# Side-chain choices in a minibinder against a Pontibacter SpoIIAA-like protein

The target was a SpoIIAA-like protein from Pontibacter, possibly one domain of a longer chain.

Target sequence: MKSPPYFKLSYNPAQDFISSRWLRVGNSAEYRQALVDTCKQLHKSNAMGWLVDFSRMTSPDMRDQNWTLDLLTQSLPHTKLRKLAVVLPDDLFLEVAVERVRDGLLNVSNINLQIAQFSDSSAAKHWLVSDNDPCEGLFRNAS

Starting minibinder, 65 residues: MTKEEIEAEIGALKRLLAFLQSQMDYLLDEMAKGPPSALNILSYNRHLAKYNKAYARLKEVEAMQ

This is the structural model for those sequences.
Amino acid sequence: MKSPPYFKLSYNPAQDFISSRWLRVGNSAEYRQALVDTCKQLHKSNAMGWLVDFSRMTSPDMRDQNWTLDLLTQSLPHTKLRKLAVVLPDDLFLEVAVERVRDGLLNVSNINLQIAQFSDSSAAKHWLVSDNDPCEGLFRNAS
Amino acid sequence: MTKEEIEAEIGALKRLLAFLQSQMDYLLDEMAKGPPSALNILSYNRHLAKYNKAYARLKEVEAMQ
């Protein structure tokens, strides 16, 4: 798969997860296109895991947060996704945005998803391929 | 904490408080338009809790000067 210059998207078939990572801060259009491409790959691959690395990203505004929630709410029930690992930089503004989107996703009754947050990608990958819960930051859908 | 560290934390806290206020204002405006959604109520309450914590920390750090 050929990635655009601002965003890398790949599938790890041996460990069954999609990796997505920003290579630079994107504008709103780039942000939205990257998420659309990720949802298409989740459908295509039937991946059960998704690692999203926000290390190079800034907080999306409220309109992009709402758009993200609408997109994922409509797309994820039609995928096999069960685990989402989020790598967050030390950025409280981005953490606030991720928290809102996470809370919105976990309130959707037709999504069965575990979401965990990490400061580094190694821990995130370890969690994605293991049966163990992380020490902190695990969030689950309400039944 | 050094004087430089104190001043840097005060600046960061003031920026965080302004950001949280902006987010809460947006949510209040949305909730005033119709029946408030469960998500917007939850987000407002989470932001308010963070605001109060950051405000308390700001007063604590300001007292170190």
């Amino acid at each position: 798969m050929k990635s655009p210059p601002y965003f890398k998207l790949s599938y790890n078939p041996a460990q069954d997860f999609i990796s997505s990572r920003w290579l630079r801060v994107g504008n709103s259009a780039e942000y939205r296109q990257a998420l659309v491409d990720t949802c298409k790959q989740l459908h295509k691959s039937n991946a059960m895991g998704w690692l999203v690395d926000f290390s190079r990203m800034t907080s999306p505004d409220m309109r992009d947060q709402n758009w993200t929630l609408d997109l994922l709410t409509q797309s994820l029930p039609h995928t096999k996704l069960r685990k989402l690992a989020v790598v967050l930089p030390d950025d409280l503004f981005l953490e606030v945005a991720v928290e809102r989107v996470r809370d919105g996703l976990l309130n959707v009754s037709n999504i069965n998803l575990q979401i965990a947050q990490f400061s580094d990608s190694s821990a995130a990958k370890h969690w994605l391929v293991s049966d163990n819960d992380p020490c902190e930051g695990l969030f689950r859908n309400a039944s | 904490m050094t004087k430089e560290e104190i001043e840097a934390e005060i600046g960061a806290l003031k920026r965080l408080l302004a950001f949280l206020q902006s987010q809460m204002d947006y949510l209040l405006d949305e909730m005033a338009k119709g029946p408030p959604s469960a998500l917007n109520i939850l987000s407002y309450n989470r932001h308010l809790a963070k605001y109060n914590k950051a405000y308390a920390r700001l007063k604590e750090v300001e007292a170190m000067q």

The site was mostly helical. It combined the target's hydrophobic Met62, Leu92, Phe93 and Val96 with a charged stretch comprising Glu99, Arg100, Arg102 and Asp103, next to Gly104. The binder's first helix faced the hydrophobic residues, while its second lay mainly along the charged ones.

All structures and binding effects were computed rather than measured, and may be mistaken. Each trial made one substitution in the reference, meaning the best design so far, and only substitutions that improved on it were carried forward.

## 1. Phenylalanine in place of Tyr26

Phenylalanine in place of Tyr26, in the first helix, was expected to help and entered the reference. Tyrosine had rested against the target's Met62; without the hydroxyl, the ring also reached Arg63. The binder's Arg46 gained a salt bridge to target Glu99 as well, so the benefit may not have been entirely local.

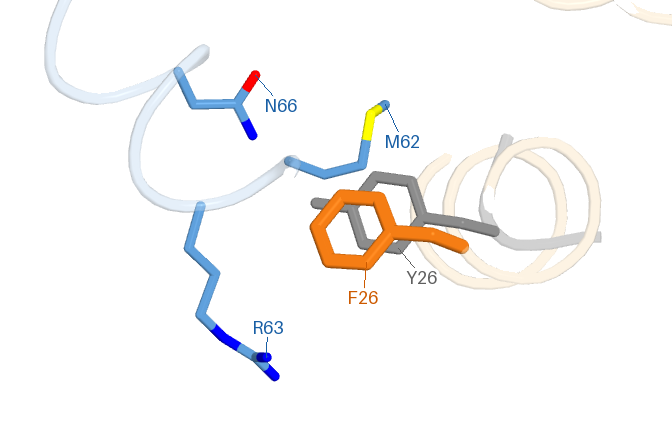
Phenylalanine (orange) in place of Tyr26 (gray), with target Met62, Arg63 and Asn66 in blue. In every panel, a dashed line is a polar contact in that particular model; only those that persist from model to model count as bonds in the text.

## 2. Arginine in place of Leu39

In the second helix, arginine in place of Leu39 was expected to hurt badly. Leucine had fitted against the target's Arg100, Asp103 and Gly104, whereas the variant had no reliable binding arrangement. A long, charged side chain probably suited this close approach poorly.

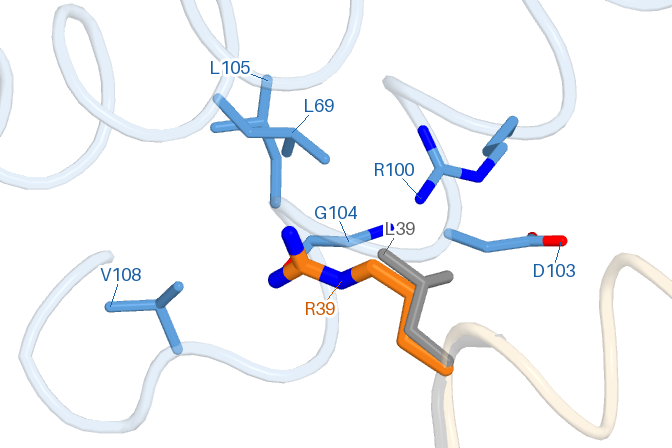
Arginine in place of Leu39, overlaid on the reference pose, with target Arg100, Asp103 and Gly104.

## 3. Phenylalanine in place of Leu39

Phenylalanine in place of Leu39 was expected to hurt. The ring kept contact with target Arg100 and Gly104 but exchanged Asp103 for Leu69, and the binder's Arg46 lost its packing and salt bridge with target Glu99. The added bulk may have shifted the second helix.

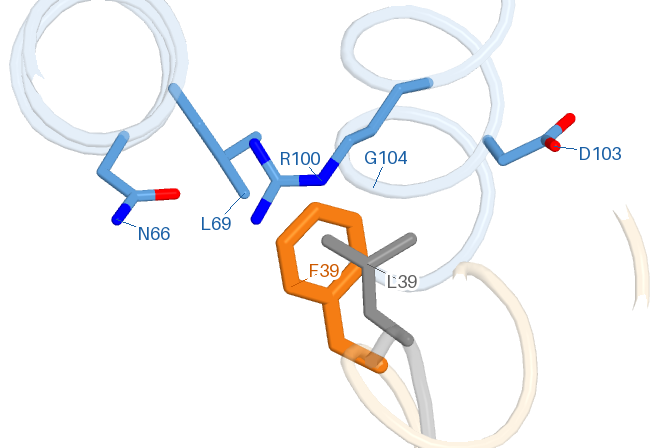
Phenylalanine in place of Leu39, with target Leu69, Arg100, Asp103 and Gly104.

## 4. Glutamate in place of Leu39

Glutamate in place of Leu39 was expected to hurt severely, and the binder could not be placed with confidence. Leucine had touched the target's Asp103, so an acid here plausibly faced both repulsion and the cost of shedding water.

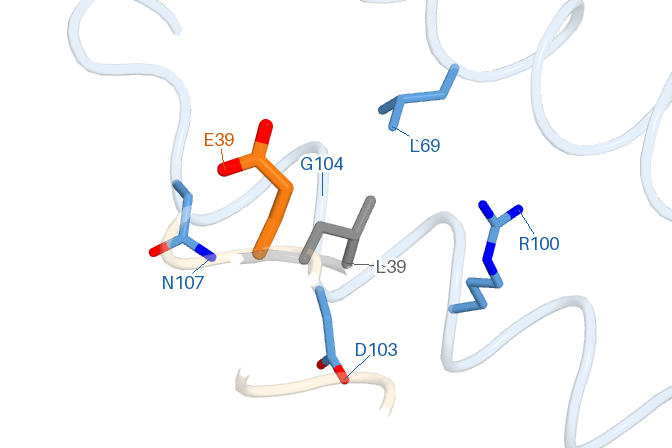
Glutamate in place of Leu39, with target Arg100, Asp103 and Gly104.

## 5. Isoleucine in place of Leu39

With isoleucine in place of Leu39, the change was expected to hurt greatly. No dependable complex emerged, although the two residues match in size. Branching nearer the backbone may have spoiled leucine's fit against target Gly104 and its neighbours.

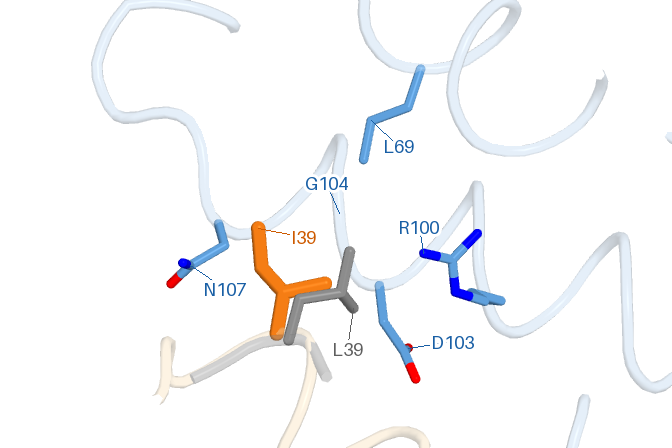
Isoleucine in place of Leu39, with target Arg100, Asp103 and Gly104.

## 6. Methionine in place of Phe19

Methionine in place of Phe19, in the first helix, was expected to hurt badly. The ring had lain against the target's Phe93 and Val96, and without it the binder's position was uncertain. A flexible chain probably could not reproduce that flat packing surface.

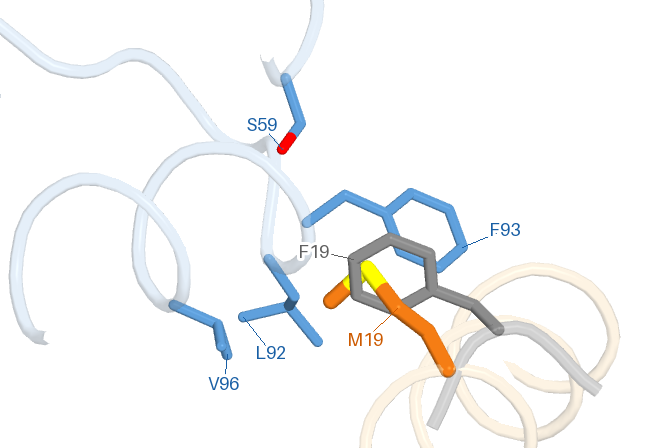
Methionine in place of Phe19, with target Leu92, Phe93 and Val96.

## 7. Serine in place of Phe26

Serine in place of Phe26 was expected to hurt severely. It removed the ring that had covered target Met62 and Arg63, leaving no convincing complex. Small, polar serine was presumably unable to span that surface.

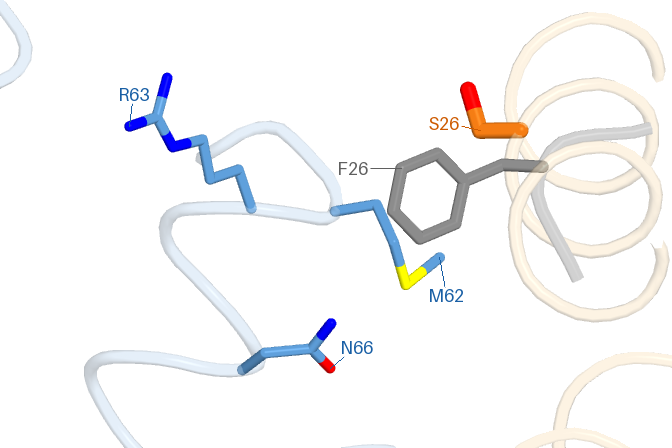
Serine in place of Phe26, with target Met62, Arg63 and Asn66.

## 8. Tryptophan in place of Phe19

Putting tryptophan in place of Phe19 was expected to hurt greatly. The binding arrangement was unresolved, but the space beside target Phe93 and Val96 may have accommodated a single ring better than a fused pair.

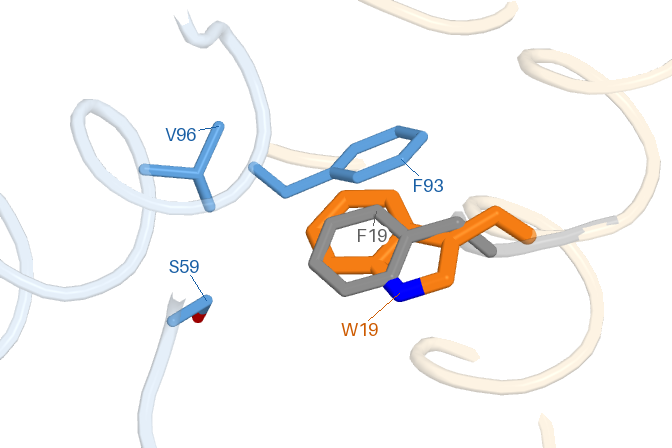
Tryptophan in place of Phe19, with target Ser59, Phe93 and Val96.

## 9. Proline in place of Leu16

Proline in place of Leu16 was expected to hurt badly. Leucine had met the target's Leu92 and Phe93, while the variant could not be positioned reliably. Proline lacks a backbone amide hydrogen and probably disrupted the first helix as well as its packing.

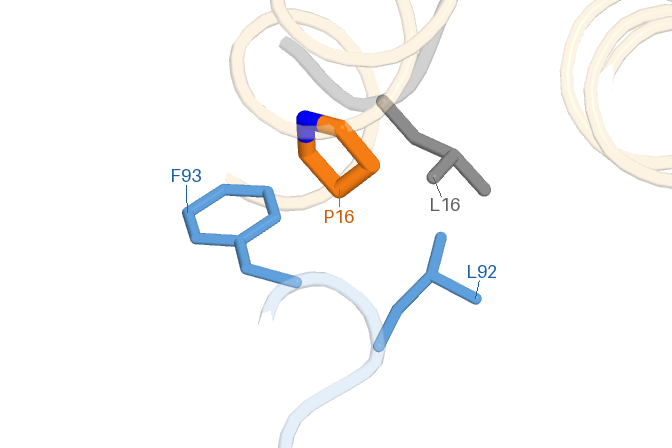
Proline in place of Leu16, with target Leu92 and Phe93.

## 10. Tryptophan in place of Phe26

Tryptophan in place of Phe26 was expected to hurt. It retained target Met62 but lost Arg63, and the binder's Ser43 came away from target Arg100. Like tyrosine, this larger ring with a polar group seemed to fit less well than phenylalanine.

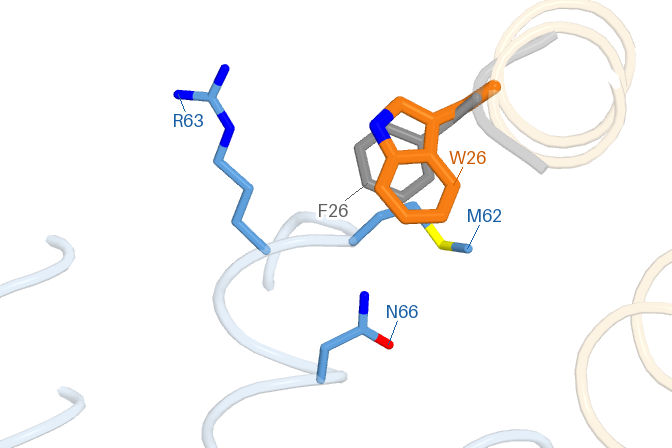
Tryptophan in place of Phe26, with target Met62, Arg63 and Asn66.

## 11. Glutamate in place of Leu27

In the first helix, glutamate in place of Leu27 was expected to hurt severely. Leucine had helped cover the target's Met62, and the variant gave no trustworthy complex. A carboxylate was likely a poor partner for that nonpolar side chain.

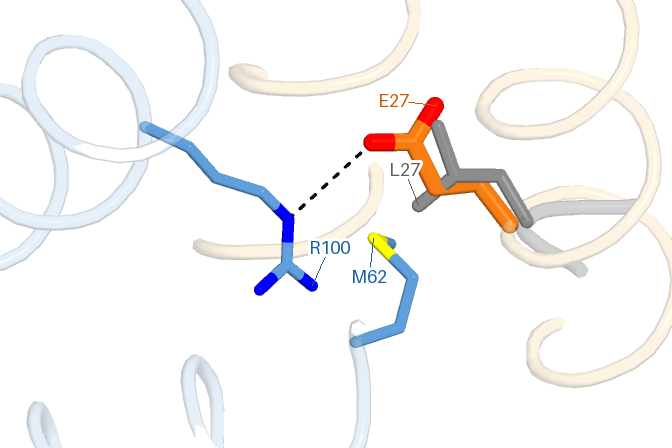
Glutamate in place of Leu27, with target Met62 and Arg100.

## 12. Tryptophan in place of Arg15

Tryptophan in place of Arg15, in the first helix, was expected to hurt greatly, and the binder's placement became uncertain. Arginine had only grazed target Phe93, so the contacts did not explain so large an effect.

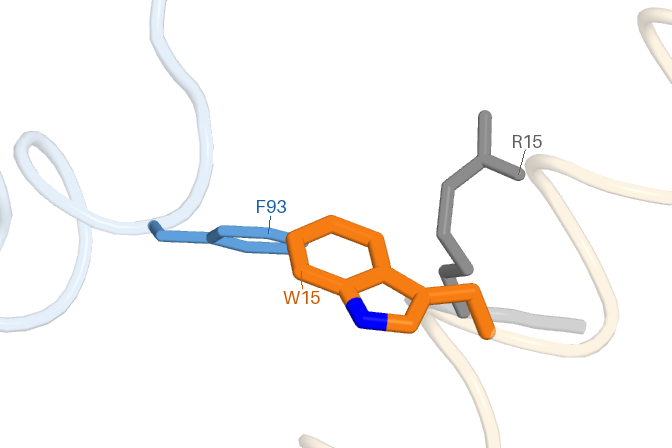
Tryptophan in place of Arg15, overlaid on the reference pose, with target Phe93.

## 13. Lysine in place of Leu39

Lysine in place of Leu39 was expected to hurt badly. No reliable arrangement replaced leucine's packing on target Arg100, Asp103 and Gly104. As with arginine, any attraction to Asp103 apparently failed to compensate for the lost nonpolar fit.

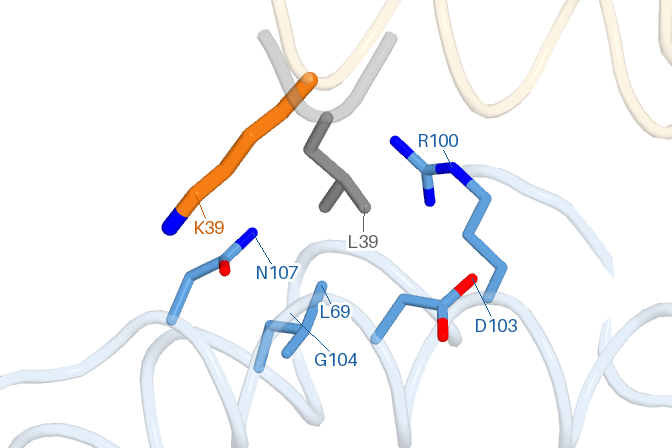
Lysine in place of Leu39, overlaid on the reference pose, with target Arg100, Asp103 and Gly104.

## 14. Phenylalanine in place of Leu16

Phenylalanine in place of Leu16 was expected to help greatly, and it joined Phe26 in the reference. The ring preserved leucine's contacts with target Leu92 and Phe93 and added Val96. It probably covered this hydrophobic patch more completely, alongside the binder's Phe19.

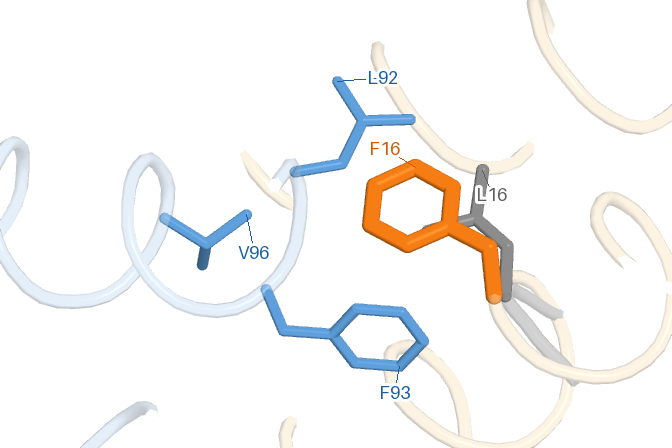
Phenylalanine in place of Leu16, with target Leu92, Phe93 and Val96.

## 15. Glutamate in place of Asn40

In the second helix, glutamate in place of Asn40 was expected to hurt. Asparagine had hydrogen-bonded to target Arg100, but glutamate made no lasting contact despite its complementary charge. Arg100 also lost packing from the binder's Leu39 and a hydrogen bond from its Ser43, suggesting that geometry mattered more than charge.

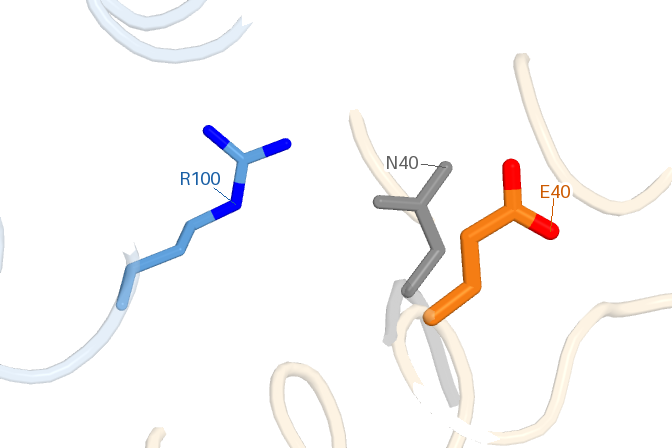
Glutamate in place of Asn40, with target Arg100.

## 16. Aspartate in place of Leu39

Aspartate in place of Leu39 was expected to hurt severely. Like the other charged replacements here, it left the complex unresolved. The short acid probably sacrificed leucine's packing while bringing a like charge near target Asp103.

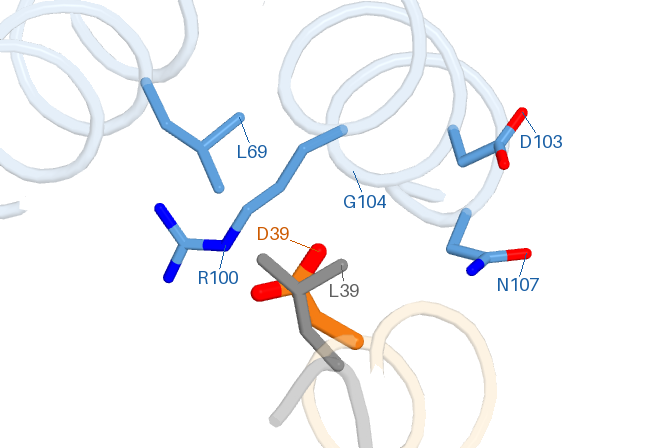
Aspartate in place of Leu39, with target Arg100, Asp103 and Gly104.

## 17. Tryptophan in place of Asn40

Introducing tryptophan in place of Asn40 was expected to hurt badly. The hydrogen bond to target Arg100 gave way to a glancing touch, and the binder's Leu39 lost contact with that arginine. The bulky ring has no oxygen to accept such a bond, which may explain part of the loss.

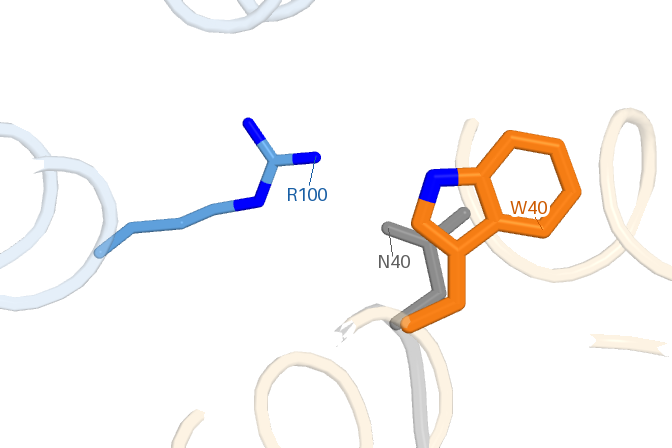
Tryptophan in place of Asn40, with target Arg100.

## 18. Asparagine in place of Gln23

Asparagine in place of Gln23, in the first helix, was expected to help and was carried forward. Both amides rested on target Met62, while target Arg100 lost its packing with binder Leu39 and its hydrogen bond with binder Ser43. These contacts did not account for the shorter side chain's advantage.

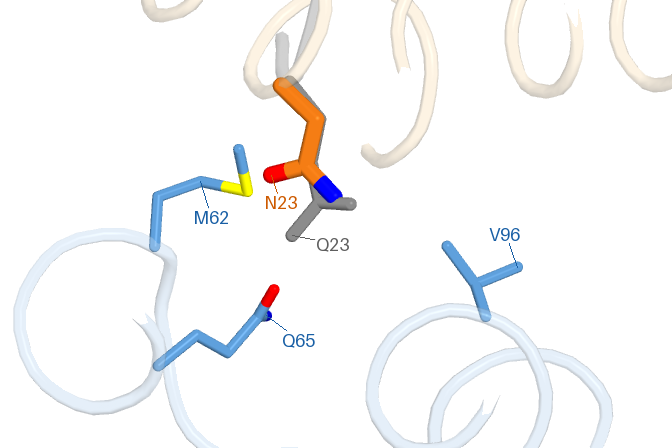
Asparagine in place of Gln23, with target Met62, Gln65 and Val96.

## 19. Leucine in place of Phe19

Leucine in place of Phe19 was expected to hurt. It touched target Phe93 but no longer reached Val96. The binder's Ser43 regained its hydrogen bond to target Arg100, apparently too little to offset the reduced hydrophobic coverage.

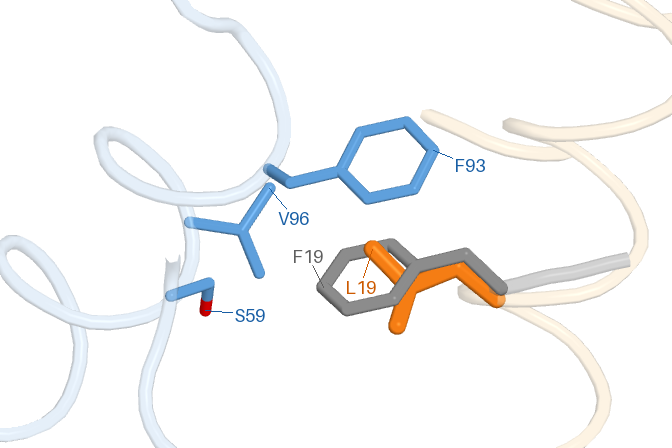
Leucine in place of Phe19, with target Ser59, Phe93 and Val96.

## The best design and the target's preferences

The best design came from trial 18 and combined Phe16, Asn23 and Phe26. It ranked far above the start, with a confidently predicted interface.

Final sequence: MTKEEIEAEIGALKRFLAFLQSNMDFLLDEMAKGPPSALNILSYNRHLAKYNKAYARLKEVEAMQ

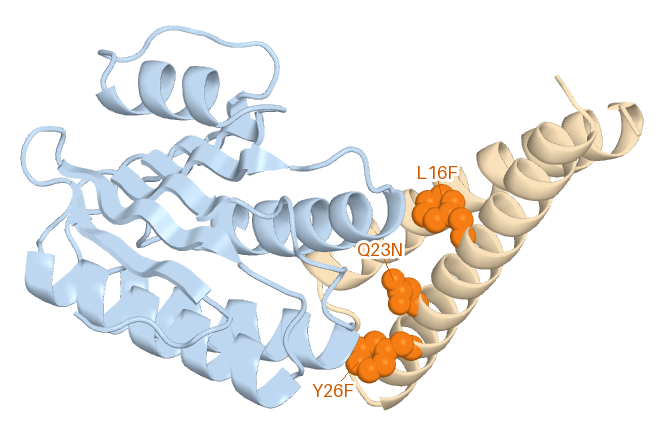
The final complex, with the target pale blue, the binder pale orange and the side chains that differ from the start as orange spheres.

On the binder's first helix, the predictions favored phenylalanine at positions 16 and 19, covering target Leu92, Phe93 and Val96. Around target Met62, they favored phenylalanine at 26, leucine over glutamate at 27, and asparagine over glutamine at 23.

On the second helix, they favored leucine at 39 over every alternative tried, and a small neutral amide at 40 to hydrogen-bond with target Arg100. The binder's Arg46 formed modelled salt bridges with target Glu99 and Asp103, and its Lys50 with Glu99, although neither position was varied.

The predictions argued against either charge, a ring or branching near the backbone at 39, and against tryptophan at 15, 19, 26 or 40. They also disfavored proline at 16, glutamate at 40, and giving up the aromatic ring at 19 or 26.